The target is a universal stress protein A homolog, from a family associated with cellular responses to stress. The site combines an exposed strand with neighbouring helices and loops, and the binder is a 70-residue minibinder.

Target sequence: MYKHILVAVDLSEESPILLKKAVGIAKRHDAKLSIIHVDVNFSDLYTGLIDVNMSSMQDRISTETQKALLDLAESVDYPISEKLSGSGDLGQVLSDAIEQYDVDLLVTGHHQDFWSKLMSSTRQVMNTIKIDMLVVPLRDE

Starting binder: DEVYALSLREFYEYQRSLFREFRRRAEDREVIVNDQDPDDPGLFYVLRLRVFKFGDGPAIDIQYLGRRRQ

Predicted structure:
Amino acid sequence: MYKHILVAVDLSEESPILLKKAVGIAKRHDAKLSIIHVDVNFSDLYTGLIDVNMSSMQDRISTETQKALLDLAESVDYPISEKLSGSGDLGQVLSDAIEQYDVDLLVTGHHQDFWSKLMSSTRQVMNTIKIDMLVVPLRDE
Amino acid sequence: DEVYALSLREFYEYQRSLFREFRRRAEDREVIVNDQDPDDPGLFYVLRLRVFKFGDGPAIDIQYLGRRRQ
Repeated sequence: MYKHILVAVDLSEESPILLKKAVGIAKRHDAKLSIIHVDVNFSDLYTGLIDVNMSSMQDRISTETQKALLDLAESVDYPISEKLSGSGDLGQVLSDAIEQYDVDLLVTGHHQDFWSKLMSSTRQVMNTIKIDMLVVPLRDE
Repeated sequence: DEVYALSLREFYEYQRSLFREFRRRAEDREVIVNDQDPDDPGLFYVLRLRVFKFGDGPAIDIQYLGRRRQ
């Protein structure tokens, strides 16, 4: 029985669809549900994990990213426990969020650019996948 | 029942093939992924993939089983 589900989103048109599917899982398990957006811009930056509701961290993310994440959280009829944004290595940011919030399920889409970034550091991706992952294809072929 | 040694790129494409060929029954696969780490080229990551019906389409559950050396 999952206790805390984390949904990795790219804030595209498909993010609400992925989140709605994750709400179905969260309801069945009576789990906390959180979302995270990762913005990887620079190879030499160390990651920071930002809670978008913390006022001391709001100058570290763009207003557009913060609004998109908050709007996404409001698009579902289920409480969103954490609304996170991080920068840097995708695997490290996800691993940090999983440890900090005791996440036991990571839900992702199947987009090539996300998976490329997740797999770009194998040591960090293995820290991420030590919990269960659920991969949901968002576009049929 | 099958074990495949896959690069990371092949692992992504393998998931795609499982989605495309999914029938309504759950199927388990054990997959070995090699990272091309030059410091440890004999190290493999062992994952279990379970393809199953999730609502109106398929999904893949990925479990980490451990590392092994060849």

All structures and binding outcomes here are computed, and none has been checked by experiment. Residues belong to the binder unless marked as the target's. Each mutant is built on the running best, initially the starting binder, and compared with it.

## Mutant 1

Should I expect p.Ile62Lys to leave predicted binding intact, or change it?

Prediction: Change it, greatly for the worse. Ile62, in strand 3, pairs its backbone with target Met133 and rests against target Val135. The mutant cannot be placed reliably, plausibly because a charge is costly on this nonpolar surface.

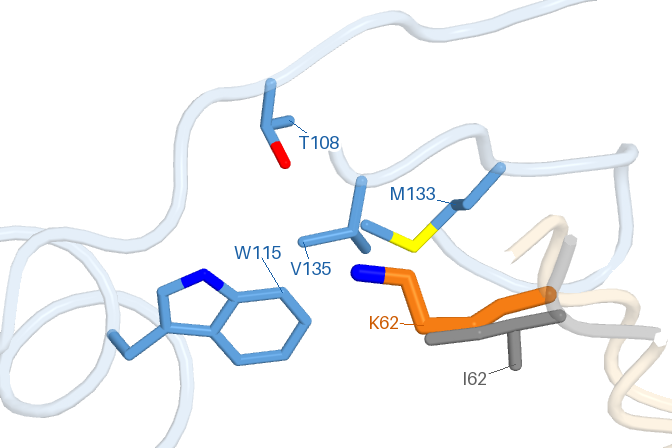
p.Ile62Lys is overlaid on the earlier pose near target Met133 and Val135, with the old side chain gray, the new one orange and target residues blue. The close-ups each come from a single predicted structure, whose polar contacts are dashed; the text counts only contacts that most of the models share.

## Mutant 2

Does modelled binding get worse or better with p.Phe19Ile and p.Phe54Asp?

Prediction: Much worse, most likely. Helix residue Phe19 touches target His110, Val135 and Pro137, while Phe54 in strand 2 covers target Lys21, Ile25, Leu134 and Val136. No dependable complex emerges. Both rings probably supply hydrophobic packing, though their effects cannot be separated.

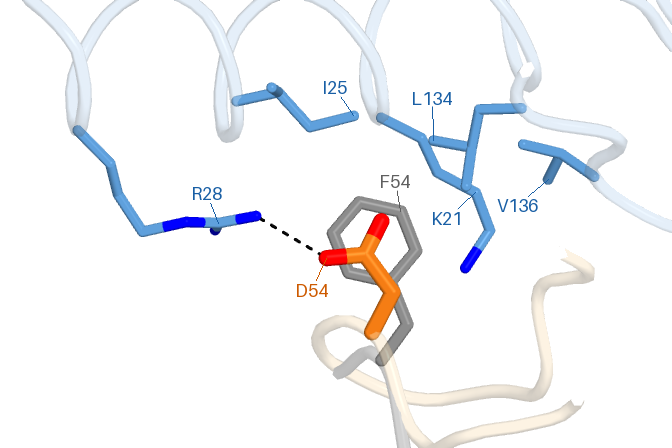
p.Phe54Asp is shown with target Lys21, Ile25, Leu134 and Val136.

## Mutant 3

Up, down, or flat: how do p.Gln15Met and p.Phe19Met affect predicted binding?

Prediction: Down. In the helix, Met15 gives up glutamine's hydrogen bond to target His110 and lies against target Trp115 and Val135. Met19 keeps only target Pro137. Neither now touches target His110, which may explain the decline.

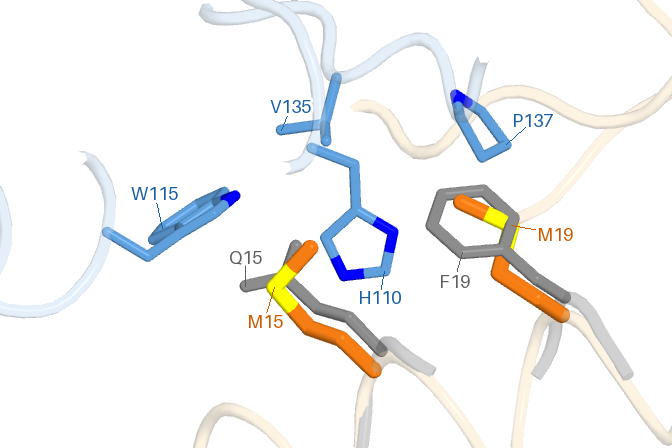
p.Gln15Met and p.Phe19Met appear with target His110, Trp115, Val135 and Pro137.

## Mutant 4

Does combining p.Tyr12Ser, p.Arg20Lys and p.Tyr45Val gain or lose computed affinity?

Prediction: It loses a great deal. Tyr12 in the helix contacts target His110, Gln112 and Trp115, and Tyr45 in strand 2 meets target Thr122 and Met126. Arg20 has no lasting contact. The mutant's placement is uncertain, perhaps because removing two rings strips away too much packing.

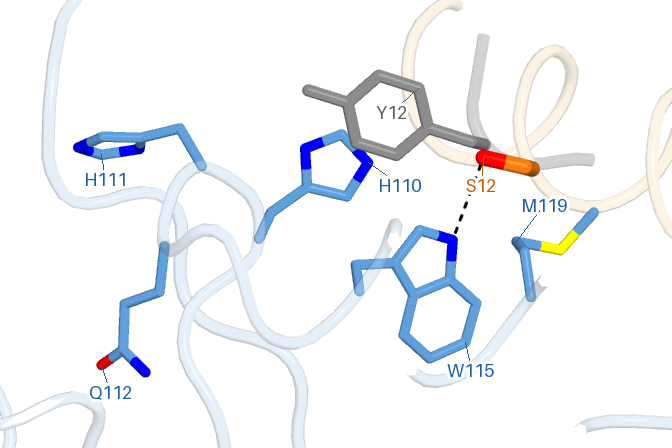
p.Tyr12Ser is shown with target His110, Gln112 and Trp115.

## Mutant 5

Would p.Phe11Met with p.Gln15Met be a gain or a loss for predicted binding?

Prediction: A gain, and this becomes the running best. Position 11 only grazes target Trp115, before and after. Met15 loses a hydrogen bond but stays against target His110 and Trp115 and adds target Val135. That extra nonpolar contact may help, and it suggests that mutant 3 suffers from replacing Phe19.

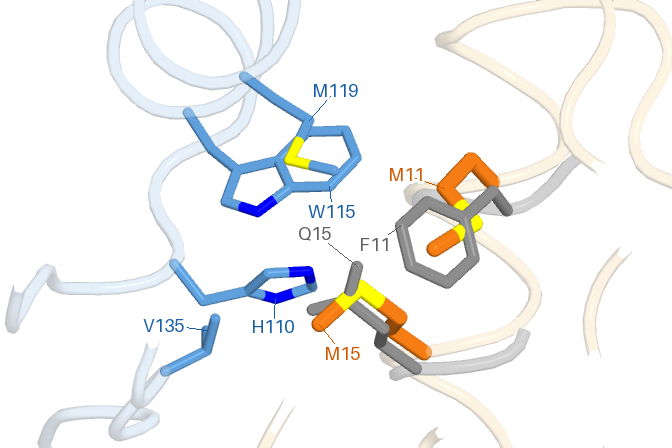
p.Phe11Met and p.Gln15Met appear with target His110, Trp115 and Val135.

## Mutant 6

Do p.Leu8Pro, p.Tyr12Arg and p.Phe52Ile improve modelled binding over the running best?

Prediction: No, it declines sharply. Leu8 lies against target Ser116 and Met119, Tyr12 against the target's His110 loop and Trp115, and Phe52 against target Leu134. The mutant has no trustworthy bound arrangement. Proline may disrupt the helix, but two aromatic side chains also disappear.

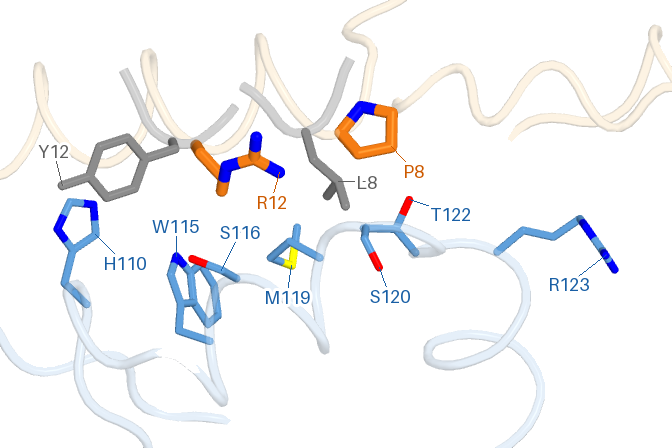
p.Leu8Pro and p.Tyr12Arg are shown with target His110, Trp115, Ser116 and Met119.

## Mutant 7

Should I expect p.Asp35Leu to leave computed binding intact, or change it?

Prediction: Change it, for the better, and the mutation is carried forward. Asp35 in strand 1 has no stable target partner, whereas Leu35 reaches target Met126. Replacing a carboxylate with a hydrocarbon probably suits this nonpolar part of the target helix.

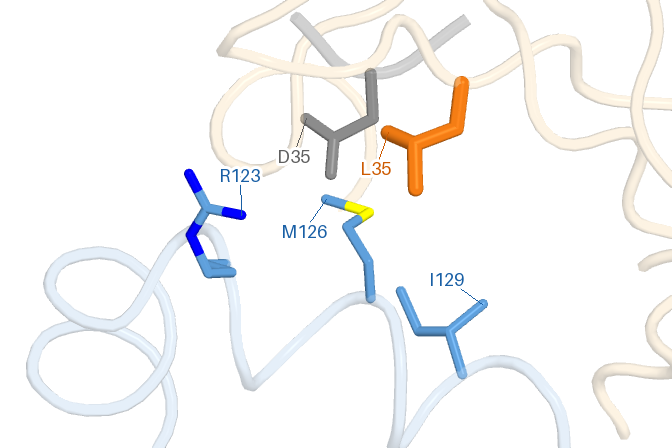
p.Asp35Leu appears with target Arg123, Met126 and Ile129.

## Mutant 8

Is binding expected to get worse or better with p.Pro38Gln, p.Asp56Tyr and p.Ala59Tyr?

Prediction: Far worse, most likely. Loop residue 38 shifts from target Thr122 and Met126 to target Ser120, and loop residue 56 loses its salt bridge to target Lys21. Tyr59 takes up contacts with target Lys21 and Leu134 as Phe54 loses them, suggesting that the new ring crowds out the old.

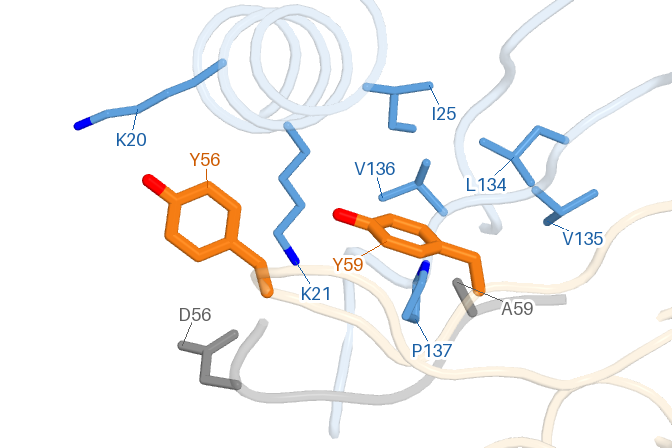
p.Asp56Tyr and p.Ala59Tyr are shown with target Lys21, Leu134 and Val136.

## Mutant 9

Up, down, or flat: where does p.Leu8Ala take predicted binding?

Prediction: Flat, so Leu8 stays. Alanine still touches target Met119 and adds a backbone hydrogen bond to target Trp115. A large side chain seems unnecessary at this helix position.

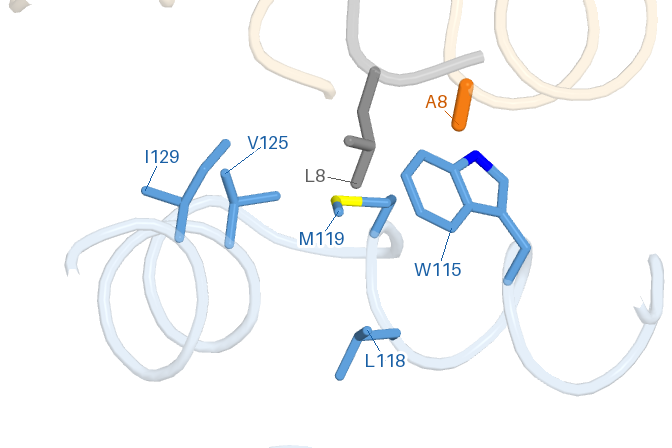
p.Leu8Ala appears with target Trp115 and Met119.

## Mutant 10

Does pairing p.Tyr12Gln with p.Leu47Ser gain or lose modelled affinity?

Prediction: It loses affinity. Gln12 keeps target Trp115 but lets go of target His110 and Gln112. In strand 2, Ser47 loses leucine's contact with target Ile129. Either smaller, polar replacement could be responsible.

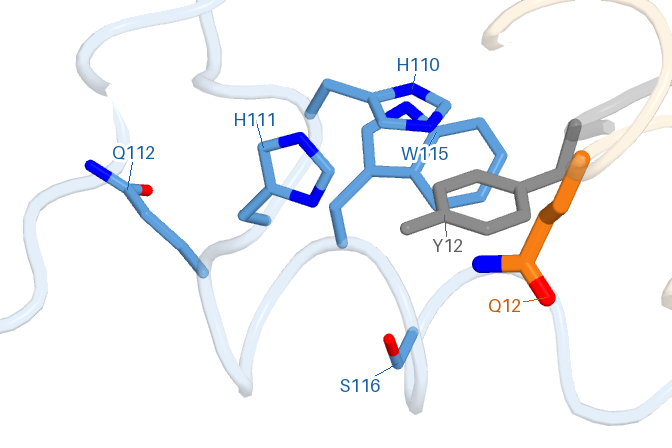
p.Tyr12Gln is shown with target His110, Gln112 and Trp115.

## Mutant 11

Would p.Tyr12Phe with p.Tyr45Val be a gain or a loss for computed binding?

Prediction: Neither one, and the running best stands. Phe12 preserves tyrosine's contacts and adds target Met119, so the hydroxyl looks dispensable. Val45 still meets target Met126, which hints that Ser12 is the larger problem in mutant 4.

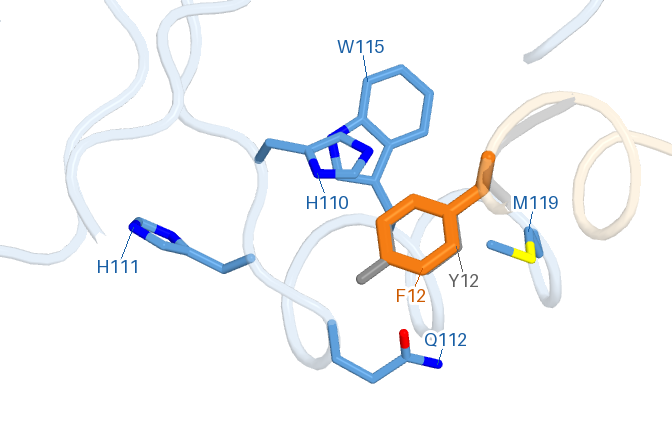
p.Tyr12Phe appears with target His110, Gln112, Trp115 and Met119.

## Mutant 12

Do p.Leu8Ala, p.Asp39Thr and p.Tyr64Ser improve predicted binding?

Prediction: No, it is on a par, and none is kept. Ala8 retains target Met119. Loop residue 39 trades a salt bridge with target Arg123 for a hydrogen bond to target Thr122, and residue 64 moves from target Lys130 to Ile129. The new contacts may offset those lost.

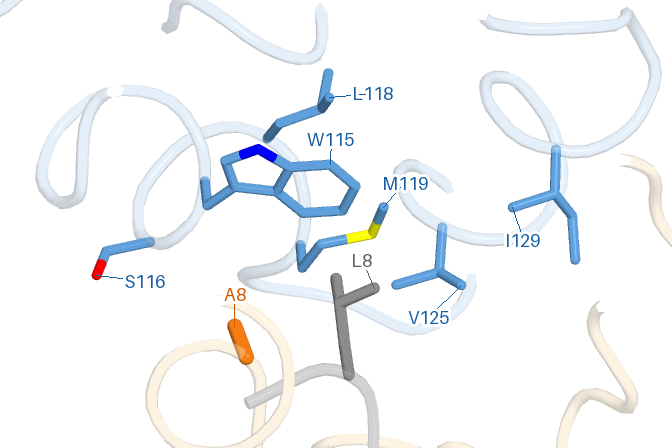
p.Leu8Ala is shown with target Trp115, Ser116 and Met119.

## Mutant 13

Should I expect p.Leu47Val and p.Ile60Val to leave modelled binding intact, or change it?

Prediction: Leave it intact, with no change of running best. Val47 only brushes target Ile129. Val60 keeps the strand pairing with target Val135, a backbone hydrogen bond that needs no particular side chain.

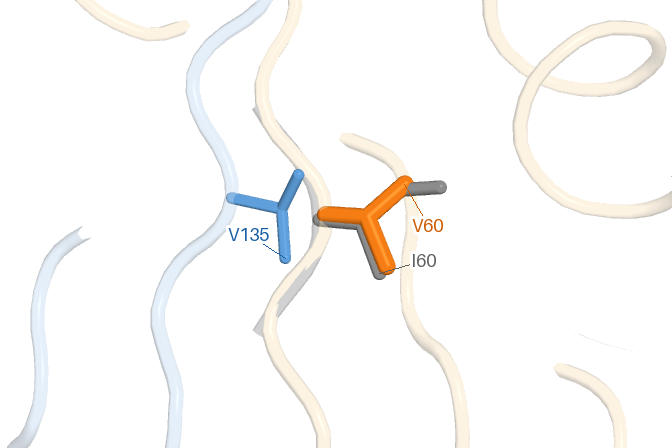
p.Ile60Val appears with target Val135.

## Mutant 14

Does predicted binding get worse or better with p.Tyr12Glu and p.Arg16Leu?

Prediction: Most likely neither, and the pair is set aside. Glu12 loses target Trp115 but hydrogen-bonds to the backbone of target Asp113, despite their like charges. Leu16 keeps contact with target His110 and Glu141 without arginine's hydrogen bond. In this pairing, position 12 manages without a ring.

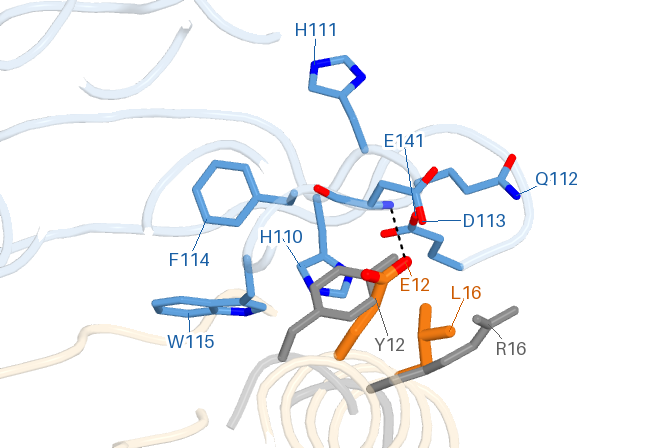
p.Tyr12Glu and p.Arg16Leu are shown with target His110, Asp113 and Glu141.

## Mutant 15

Up, down, or flat: how do p.Leu8Met, p.Met15Gln and p.Asp61Leu affect computed binding?

Prediction: Up, and all three are carried forward. Met8 touches target Trp115 as well as Met119. The restored Gln15 hydrogen-bonds to target His110 and Trp115. Leu61 in strand 3 settles against target Leu134 and removes a negative charge near target Asp132. Each could help, but none is tested alone.

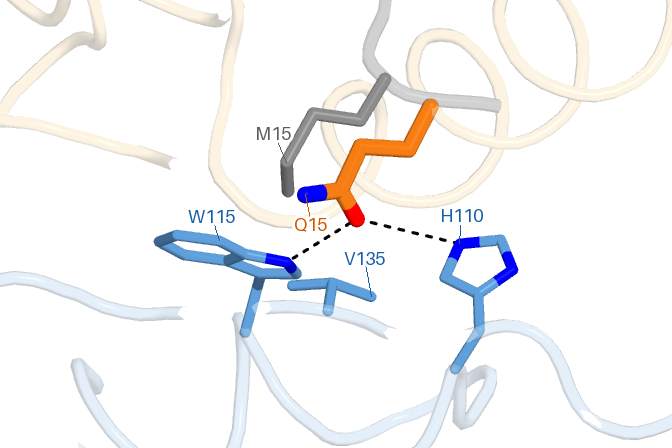
p.Met15Gln appears with target His110, Trp115 and Val135.

## Mutant 16

Does combining p.Arg23Ala, p.Leu47Ala and p.Ala59Thr gain or lose predicted affinity?

Prediction: It loses affinity. Helix residue 23 forfeits a salt bridge with target Asp140, and Ala47 no longer reaches target Ile129. Thr59 retains target Leu134. The two shortened side chains are plausible causes, though threonine cannot be excluded.

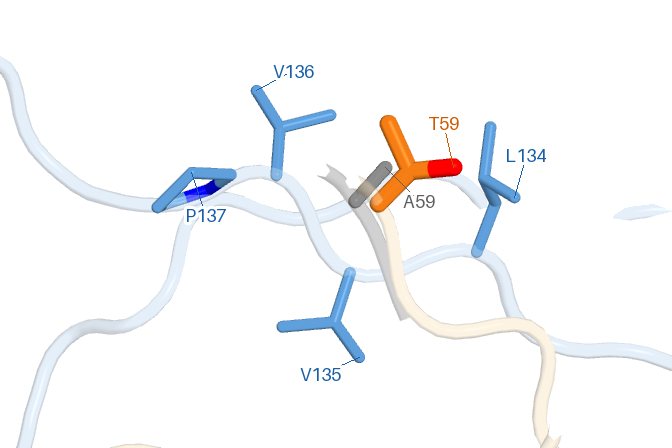
p.Ala59Thr is shown with target Leu134, Val135, Val136 and Pro137.

## Mutant 17

Would p.Leu47Val with p.Ile60Met be a gain or a loss for modelled binding?

Prediction: Neither one, so the running best is unchanged. Met60 maintains the backbone hydrogen bond to target Val135. Val47 loses target Ile129, so that contact alone does not explain why the mutants carrying Ser47 or Ala47 fare worse.

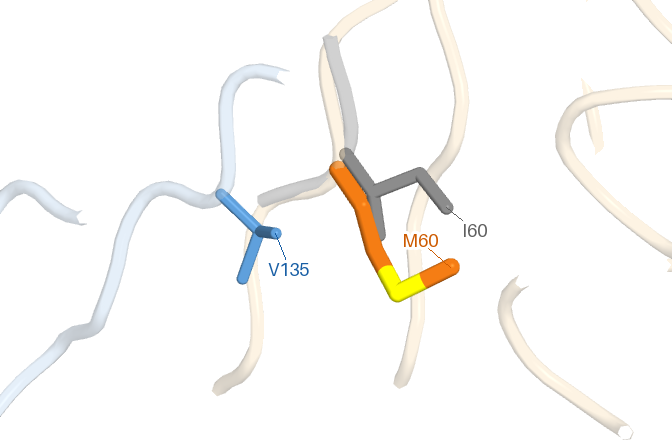
p.Ile60Met appears with target Val135.

## The overall best

Mutant 15 ranks highest, far above the start, with a confidently predicted interface. It carries p.Leu8Met, p.Phe11Met, p.Asp35Leu and p.Asp61Leu, with position 15 back to glutamine.

Final binder: DEVYALSMREMYEYQRSLFREFRRRAEDREVIVNLQDPDDPGLFYVLRLRVFKFGDGPAILIQYLGRRRQ

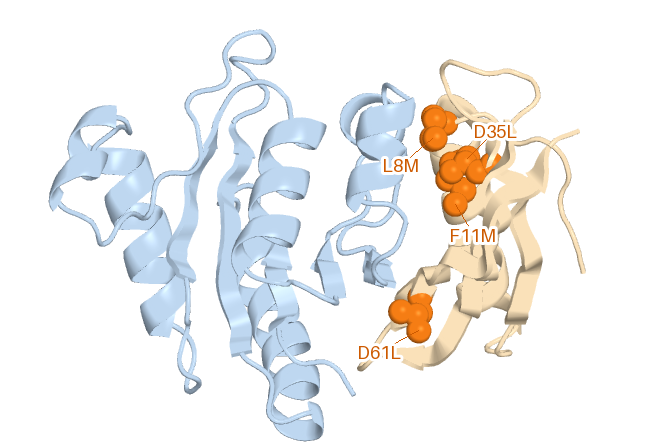
The whole final complex shows the target in pale blue and the binder in pale orange, with side chains that differ from the start as orange spheres.

## What this target wants

The predictions favor a binder strand that pairs through the backbones of residues 60 and 62 with target Val135 and Met133. Nonpolar side chains surround this pairing: Ile62, Leu61, Phe19, Phe52 and Phe54, with a small residue at 59. Leucine is preferred to aspartate at 35, where it meets target Met126 or, in the final model, target Trp115.

Along the helix, the favored design places Met8 and Met11 against target Trp115, Tyr12 and Gln15 against target His110, and Arg23 opposite target Asp140. Alanine at 8, phenylalanine at 12, methionine at 15, valine at 45 or 47, and valine or methionine at 60 are each accommodated in at least one mutant.

The predictions argue most directly against lysine at 62. Evidence from combined mutations also disfavors replacing the rings at 19 and 54, putting proline in the helix, crowding position 59, shrinking 47 to serine or alanine, and giving up the charges at 23 and 56.